# Nanobody mutations against Pontimonas pyridoxamine 5'-phosphate oxidase

Target sequence: MDTSSDSPVTELTTEECWQLLASHEVGRLATTAGGVLDIFPITYVVDNESLVFRTGPGTKLVELTINENVAFEIDHYDDREGYSVVLHGHAQQLDTMSEVDQAKTLGIPDLFPTERPRVVRINPTHITGRRFRRS

Starting nanobody (both chains are numbered sequentially): QVQLVESGGGLVQAGGSLRLSCAASGYTDSLSAMGWFRQAPGKEREGVAAMYLLSGSTLYADSVKGRFTISRDKGKNTVYLQMDSLKPEDTATYYCAAREGGYGVIREVHWGQGTQVTVSS

The two are predicted to dock like this:
Amino acid sequence: MDTSSDSPVTELTTEECWQLLASHEVGRLATTAGGVLDIFPITYVVDNESLVFRTGPGTKLVELTINENVAFEIDHYDDREGYSVVLHGHAQQLDTMSEVDQAKTLGIPDLFPTERPRVVRINPTHITGRRFRRS
Amino acid sequence: QVQLVESGGGLVQAGGSLRLSCAASGYTDSLSAMGWFRQAPGKEREGVAAMYLLSGSTLYADSVKGRFTISRDKGKNTVYLQMDSLKPEDTATYYCAAREGGYGVIREVHWGQGTQVTVSS
């Protein structure tokens, strides 16, 4: 007897998680440095089983350089179902001209504009997802 | 285990300069980045500057770019923060931080005890 069939919550496969990540434009990035836990929205794209986003130069990027460990989350909720995907990974600034130029072709949405943006890739170490149905 | 010791803080007039040092000791072969954070009274700790130890690449908060320079002494795993054109807004406790290189999901970050910088107008 499969406990997932007796539960309103089922686990998503890794492939399903990536498909859901690719269907969203905005998620929540969680960071920590110096005892400060922060969460903020980013616009992103999926690129070869990684996430790419833009952020402004400054304090946040310095903090990500020192603590590159991040978590990232998307979710959806309506009257029929809900799901969430949580991804853990390491943030890496793309800093060569080739990497930056290649990132420009990815079409990252510009919903949170910033001056002289830097490009960051999240390299995943772990990804999980859950789905449930509403009664 | 890694220990970080900051030095070089003090009182300085606006427009002046200070140089902070952070000496890393213990098992330092695993460190891959070092940087400086600061915390002013009533504010949360914020990043100021960072350096990747292998490549030497550097990053700065916008508020200090052009005035502060992070550098290192390769022979001793010591990083410095040269702070020029200091402003009263730079008054804070300055902390050194160091990050270990990539093993596992969560990489260890080490912190120093802090050194006070006070910039009077």
């Amino acid at each position: 007897m499969d406990t997932s069939s007796d539960s309103p919550v089922t686990e998503l496969t890794t492939e399903e998680c990536w498909q859901l990540l690719a269907s969203h434009e905005v998620g929540r990035l969680a960071t920590t440095a110096g005892g400060v836990l922060d969460i903020f929205p980013i616009t992103y794209v999926v690129d070869n089983e990684s996430l790419v986003f833009r952020t402004g130069p400054g304090t946040k990027l310095v903090e990500l350089t020192i603590n590159e460990n991040v978590a990232f989350e998307i979710d959806h909720y309506d009257d029929r179902e809900g799901y969430s995907v949580v991804l853990h990974g390491h943030a890496q600034q793309l800093d060569t001209m080739s990497e930056v130029d290649q990132a420009k072709t990815l079409g990252i949405p510009d919903l949170f504009p910033t001056e002289r943006p830097r490009v960051v890739r999240i390299n995943p170490t772990h990804i999980t997802g859950r789905r449930f149905r509403r009664s | 285990q890694v220990q970080l010791v900051e030095s070089g803080g003090g009182l300085v007039q606006a427009g002046g300069s200070l140089r902070l040092s952070c000496a890393a000791s213990g098992y330092t072969d695993s460190l891959s980045a070092m940087g400086w954070f600061r915390q002013a009274p009533g504010k949360e700790r914020e990043g100021v500057a960072a350096m990747y130890l292998l490549s030497g690449s550097t990053l700065y908060a916008d508020s200090v770019k052009g005035r502060f320079t992070i550098s290192r002494d390769k022979g001793k795993n010591t990083v410095y923060l040269q702070m020029d054109s200091l402003k009263p807004e730079d008054t804070a406790t300055y902390y050194c931080a160091a990050r270990e290189g990539g093993y596992g999901v969560i990489r260890e970050v080490h912190w120093g005890q802090g050194t006070q910088v006070t910039v009077s107008s």

All structures and binding effects here are computational predictions, with no experimental measurements behind them.

## V109Y

Mutant V109Y behaves in the predictions as a severely compromised binder compared with the starting design, the first reference. Val109, in CDR3, rests against the target's Ile66 and Asn67. The tyrosine mutant cannot be placed reliably, perhaps because the ring needs more room than this spot offers.

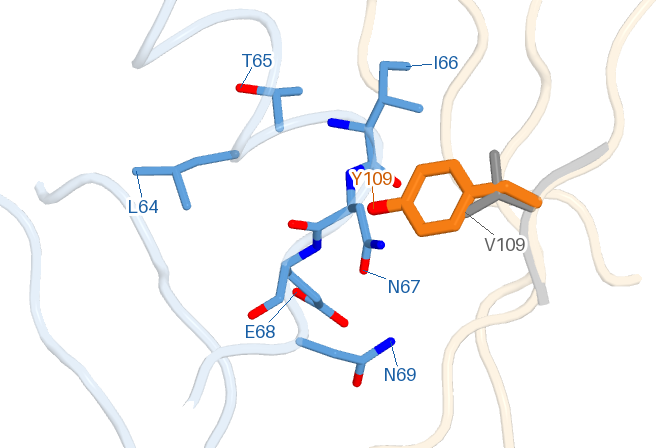
V109Y overlaid on the reference pose near target Ile66 and Asn67, with the old side chain gray, the new one orange and target residues blue. Each close-up shows one of several predicted models, with close polar atoms joined by dashes; the description keeps to bonds found in a majority of the models.

## A50M

The A50M mutant, set against the reference, is predicted to bind far more weakly. Ala50, in CDR2, lies against Thr65 and Ile66 of a target helix. Methionine yields no trustworthy complex, suggesting that a long side chain crowds this close approach.

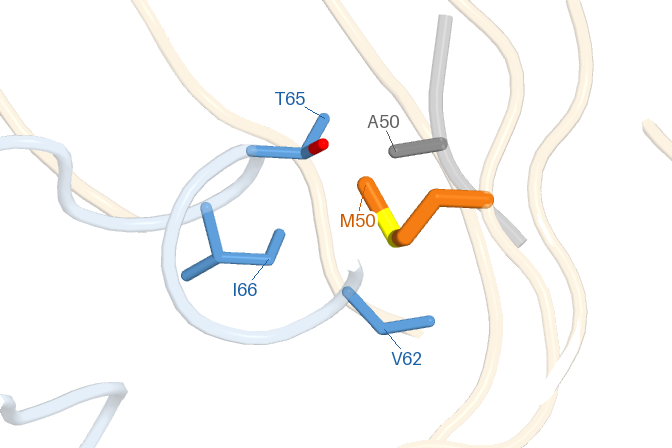
A50M beside target Val62, Thr65 and Ile66.

## G104V and R107Y

Consider G104V with R107Y, which together worsen predicted binding. In CDR3, Gly104 only grazes target His90, whereas Arg107 forms a salt bridge with Glu68 and hydrogen bonds with His90 and, through backbone, Asn69. The mutant's placement is uncertain, and the pair alone cannot show which mutation is responsible.

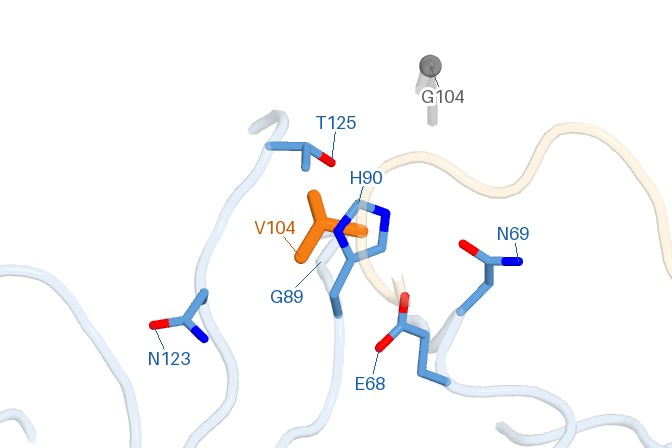
G104V overlaid on the reference pose near target Asn69, His90 and Asn123.

## R107V

Mutant R107V is modelled as a compromised binder, with no dependable pose. Valine can neither pair with target Glu68 nor hydrogen-bond through its side chain to His90, so the loss of arginine's polar contacts is the likely cause.

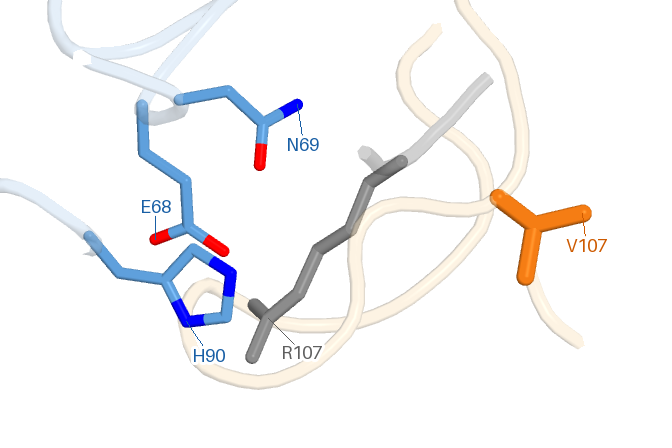
R107V overlaid on the reference pose near target Glu68, Asn69 and His90.

## R107Y

The R107Y mutant, set against the reference, is a weaker binder in the predictions, again without a settled pose. This mutation therefore hurts even without G104V. Tyrosine has a hydroxyl, but its bulky, rigid ring probably cannot present it to target Glu68 and His90.

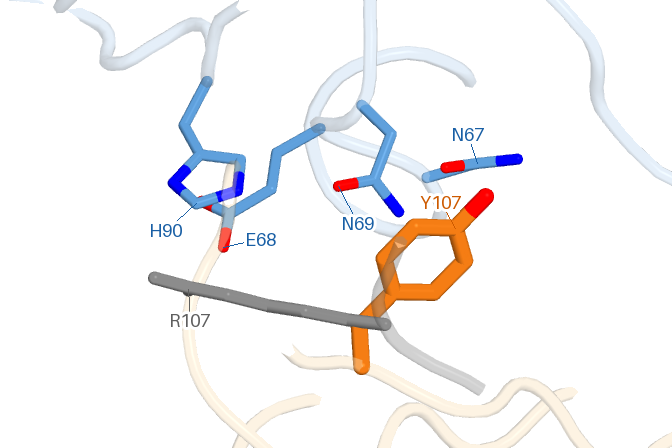
R107Y overlaid on the reference pose near target Glu68, Asn69 and His90.

## Y52Q

Consider Y52Q, which improves predicted binding and becomes the reference. In CDR2, Tyr52 presses on target Thr65, while glutamine only brushes it. The binder's Leu59 also loses its packing on Thr65, and Arg107 its packing on Glu68. The contacts do not explain the gain, though a slimmer, flexible side chain may sit more easily beside the helix.

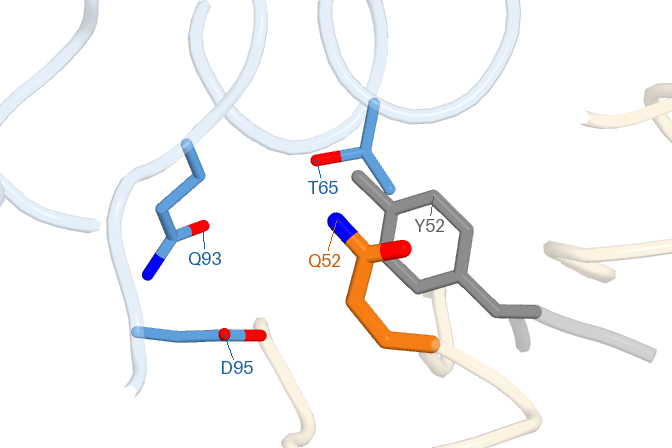
Y52Q near target Thr65, Gln93 and Asp95.

## R107H

Mutant R107H behaves computationally as a binder about equivalent to the reference, and is not retained. Histidine trades the salt bridge with target Glu68 for a hydrogen bond and packs against both Glu68 and His90. A full positive charge seems dispensable if a well-placed polar contact remains.

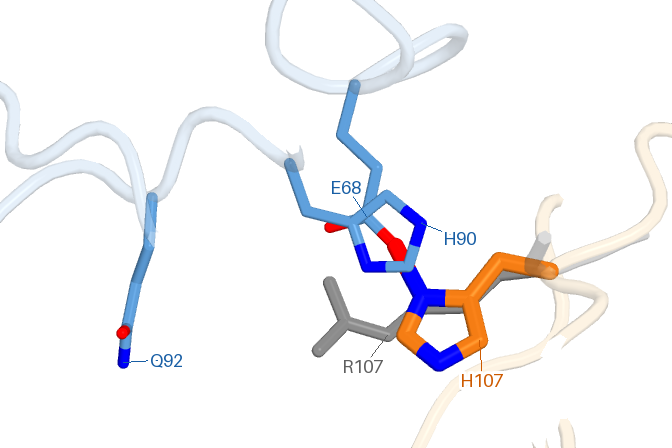
R107H beside target Glu68 and His90.

## Y103E

The Y103E mutant, set against the reference, is predicted to be a stronger binder and takes its place. Neither tyrosine nor glutamate at this CDR3 position keeps a stable contact with the target. Any benefit is presumably indirect, perhaps through loop shape or the loss of an exposed aromatic ring.

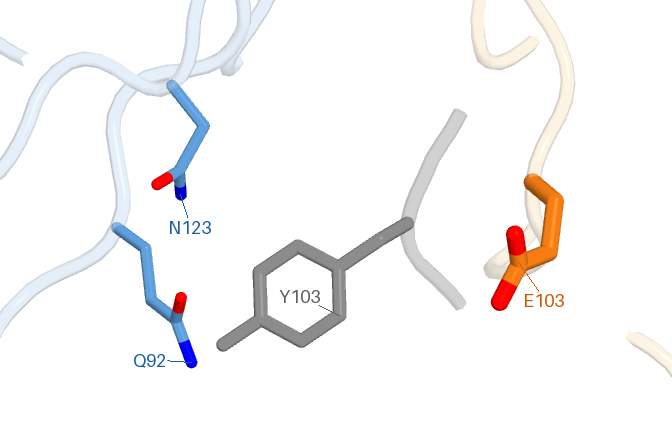
Y103E with target Gln92 and Asn123.

## R99D

Consider R99D, which sharply worsens predicted binding. Arg99, in CDR3, hydrogen-bonds to the backbone of target Thr65, packs on Ile66 and Glu68, and forms a salt bridge with Glu68. The mutant has no reliable pose. Aspartate is short, cannot donate that hydrogen bond and would probably repel Glu68.

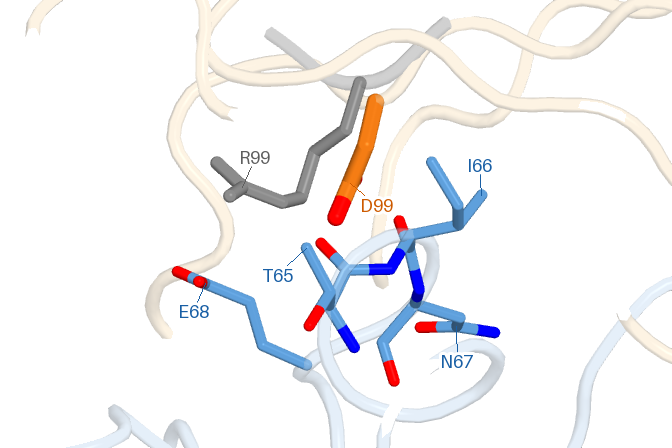
R99D overlaid on the reference pose near target Thr65, Ile66 and Glu68.

## R107F

Mutant R107F is computed to be a severely compromised binder, with no convincing placement. Phenylalanine cannot reproduce arginine's side-chain bonds to target Glu68 and His90. The tolerance for histidine thus probably reflects its compact, polar ring more than aromaticity itself.

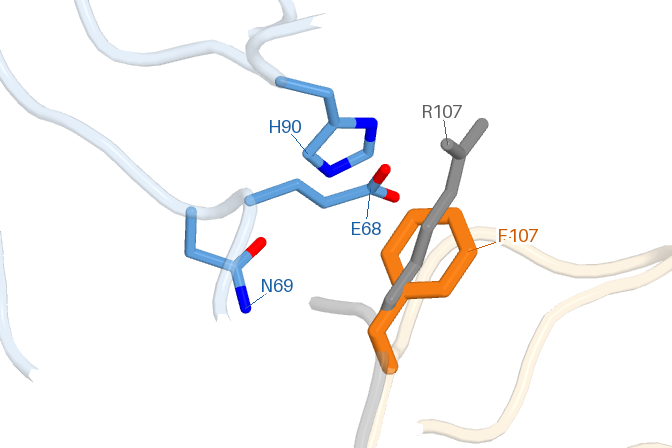
R107F near target Glu68, Asn69 and His90.

## I106S and R107H

The I106S and R107H double mutant is predicted to bind more strongly than the reference, and both mutations are carried forward. In CDR3, Ile106 skims target Asn69 and His90, while serine makes no lasting contact. His107 hydrogen-bonds to Glu68 and His90 and stays packed on His90, and the binder's Ser55 gains a hydrogen bond to target Asp95.

R107H was neutral on an earlier reference, so shedding a little-used hydrophobic side chain may matter. Without a single I106S mutant, however, the credit belongs to the pair.

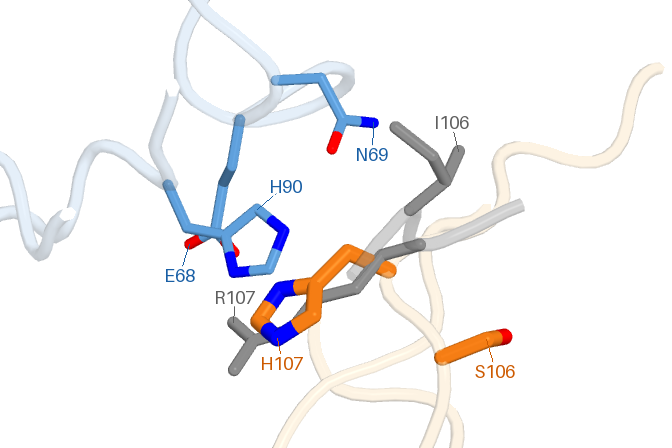
I106S and R107H near target Glu68, Asn69 and His90.

## V109A

Consider V109A, which weakens modelled binding. Alanine still touches target Ile66 but no longer reaches Asn67. The binder's Ala50 loses Ile66, and new packing of its Ala97 on Ile66 and His107 on Glu68 apparently fails to compensate. Taken with V109Y, this suggests that valine is close to the size the site accepts.

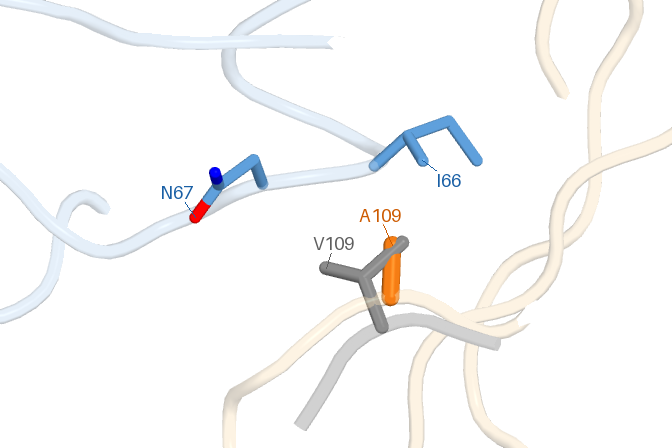
V109A beside target Ile66 and Asn67.

## R99H

Mutant R99H behaves as a much poorer binder in the predictions. Histidine packs on target Ile66 and Glu68 and hydrogen-bonds to Glu68, but the salt bridge and the bond to the Thr65 backbone are gone. So are the hydrogen bonds from binder Gly47 to target Glu63 and from binder Ser55 to target Asp95. Unlike position 107, this one appears to need arginine's reach and charge.

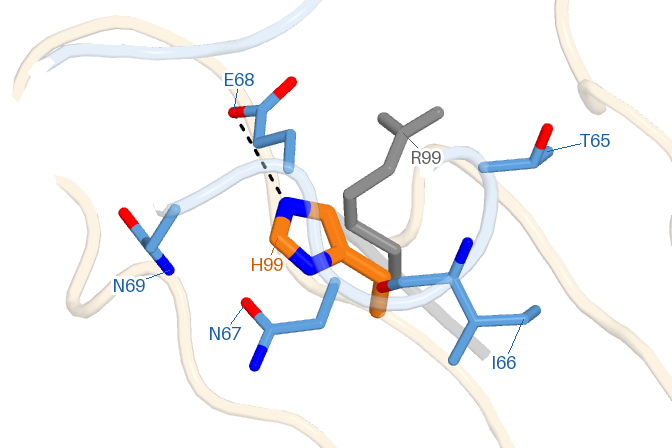
R99H beside target Thr65, Ile66 and Glu68.

## A50K and V109T

The A50K and V109T double mutant, set against the reference, is expected to bind far more weakly and has no credible pose. Ala50 now nestles against target Val62, Thr65 and Ile66, where lysine would bury length and charge. Threonine keeps roughly the shape of Val109 but brings a hydroxyl near Ile66. A50M makes lysine the likelier culprit, although neither mutation is tested alone.

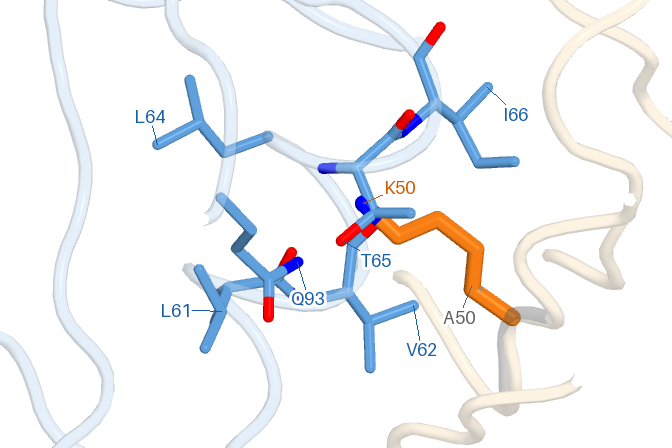
A50K overlaid on the reference pose near target Val62, Thr65 and Ile66.

## Q52Y and H107R

Consider Q52Y with H107R, which restore two starting residues and worsen predicted binding. Tyr52 keeps glutamine's packing on target Thr65 and adds a hydrogen bond to Gln93. Arg107 regains its salt bridge with Glu68 while still bonding to His90, but binder Ser55 loses target Asp95. The decline agrees with the earlier preference for Gln52, though the two effects cannot be separated here.

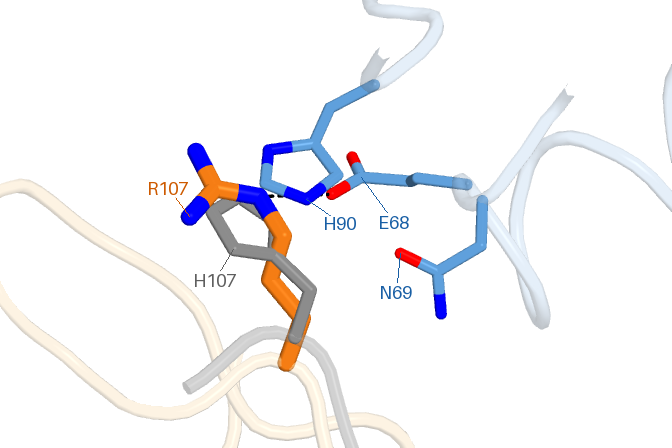
H107R beside target Glu68, Asn69 and His90.

## A33K and L59F

The mutant carrying A33K and L59F is modelled as a badly compromised binder whose position is unresolved. The binder's Ala33, in CDR1, lightly touches target Thr65 and Ile66, and its Leu59, in CDR2, rests on Pro57 and Leu61. Both replacements add bulk near the helix and lysine adds charge, so either could obstruct the fit.

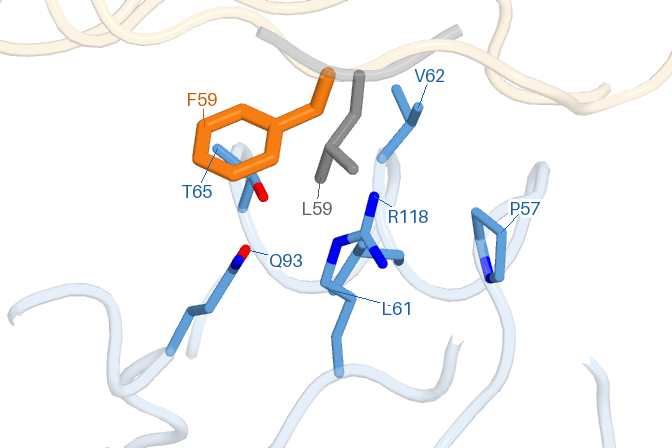
L59F near target Pro57, Leu61 and Thr65.

## Q52R and L59F

The Q52R and L59F double mutant, set against the reference, is a weaker predicted binder. Arg52 leaves target Thr65 to pack on Gln93 and form a salt bridge with Asp95. Phe59 gives up Pro57, keeps Leu61 and reaches Thr65, Gln93 and Arg118.

Binder Ala33 now packs on Thr65, but the backbone hydrogen bond from binder Gly47 to target Glu63 disappears. The larger pair may shift the nanobody on the helix, at a cost the new contacts do not repay.

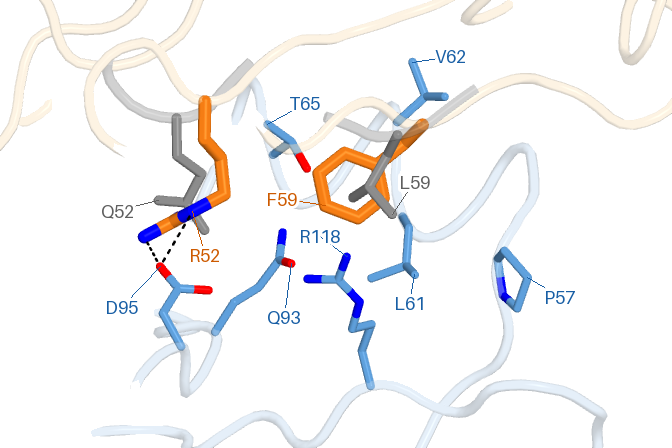
Q52R and L59F near target Leu61, Thr65, Gln93, Asp95 and Arg118.

## H107N

Consider H107N, which reduces predicted binding. Asparagine hydrogen-bonds to target Asn69 and His90, but loses histidine's bond to Glu68 and its packing on His90. Polarity alone seems insufficient without those two contacts.

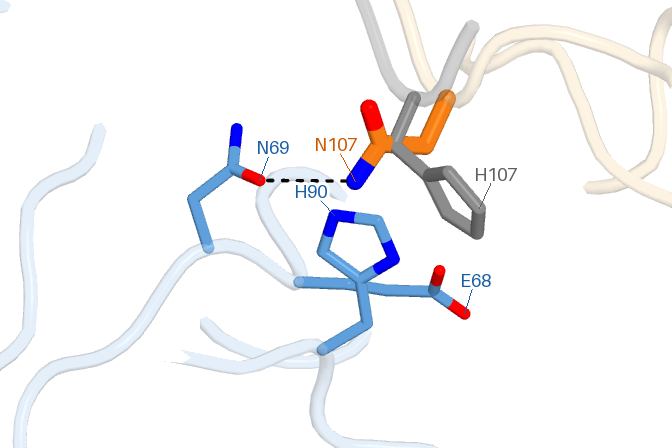
H107N beside target Glu68, Asn69 and His90.

## The resulting design

The best design carries Y52Q, Y103E, I106S and R107H. It is predicted to bind far better than the starting nanobody, and its interface is modelled with confidence.

Final sequence: QVQLVESGGGLVQAGGSLRLSCAASGYTDSLSAMGWFRQAPGKEREGVAAMQLLSGSTLYADSVKGRFTISRDKGKNTVYLQMDSLKPEDTATYYCAAREGGEGVSHEVHWGQGTQVTVSS

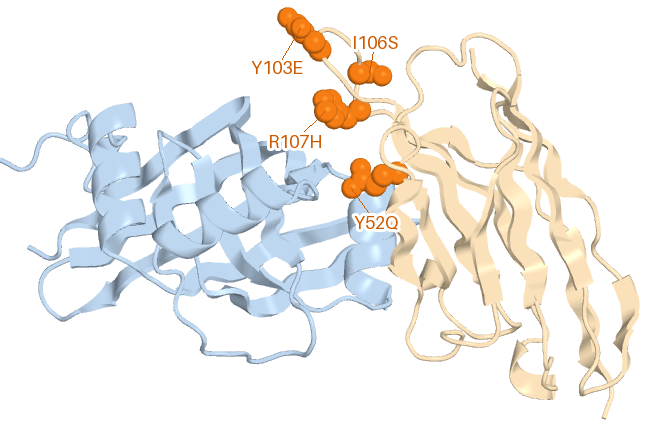
The final complex, with the target pale blue, the binder pale orange and side chains that differ from the start as orange spheres.

## What this target wants from a binder

The predictions favor a close fit around the target helix bearing Thr65 and Ile66. On the binder, that means a small Ala50, a medium-sized hydrophobic Val109 and glutamine at 52, with Leu59 resting on target Pro57 and Leu61. Framework residues Phe37, Glu44, Gly47, Ala61 and Trp111 also contact the target, but their importance is untested.

Beside the helix, the models favor polar partners for target Glu68. Binder position 99 does best with arginine, which reaches both Glu68 and the Thr65 backbone. Position 107 suits histidine or arginine, each able to engage Glu68 and His90 together. Glu103 and Ser106 accompany predicted gains without stable contacts of their own, the serine only in combination with His107.

The predictions argue against long side chains at 50, tyrosine or alanine at 109, aspartate or histidine at 99, and valine, phenylalanine, tyrosine or asparagine at 107. Extra contacts with target Gln93 or Arg118 do not by themselves signal better predicted binding, so the fit around the helix and Glu68 deserves priority.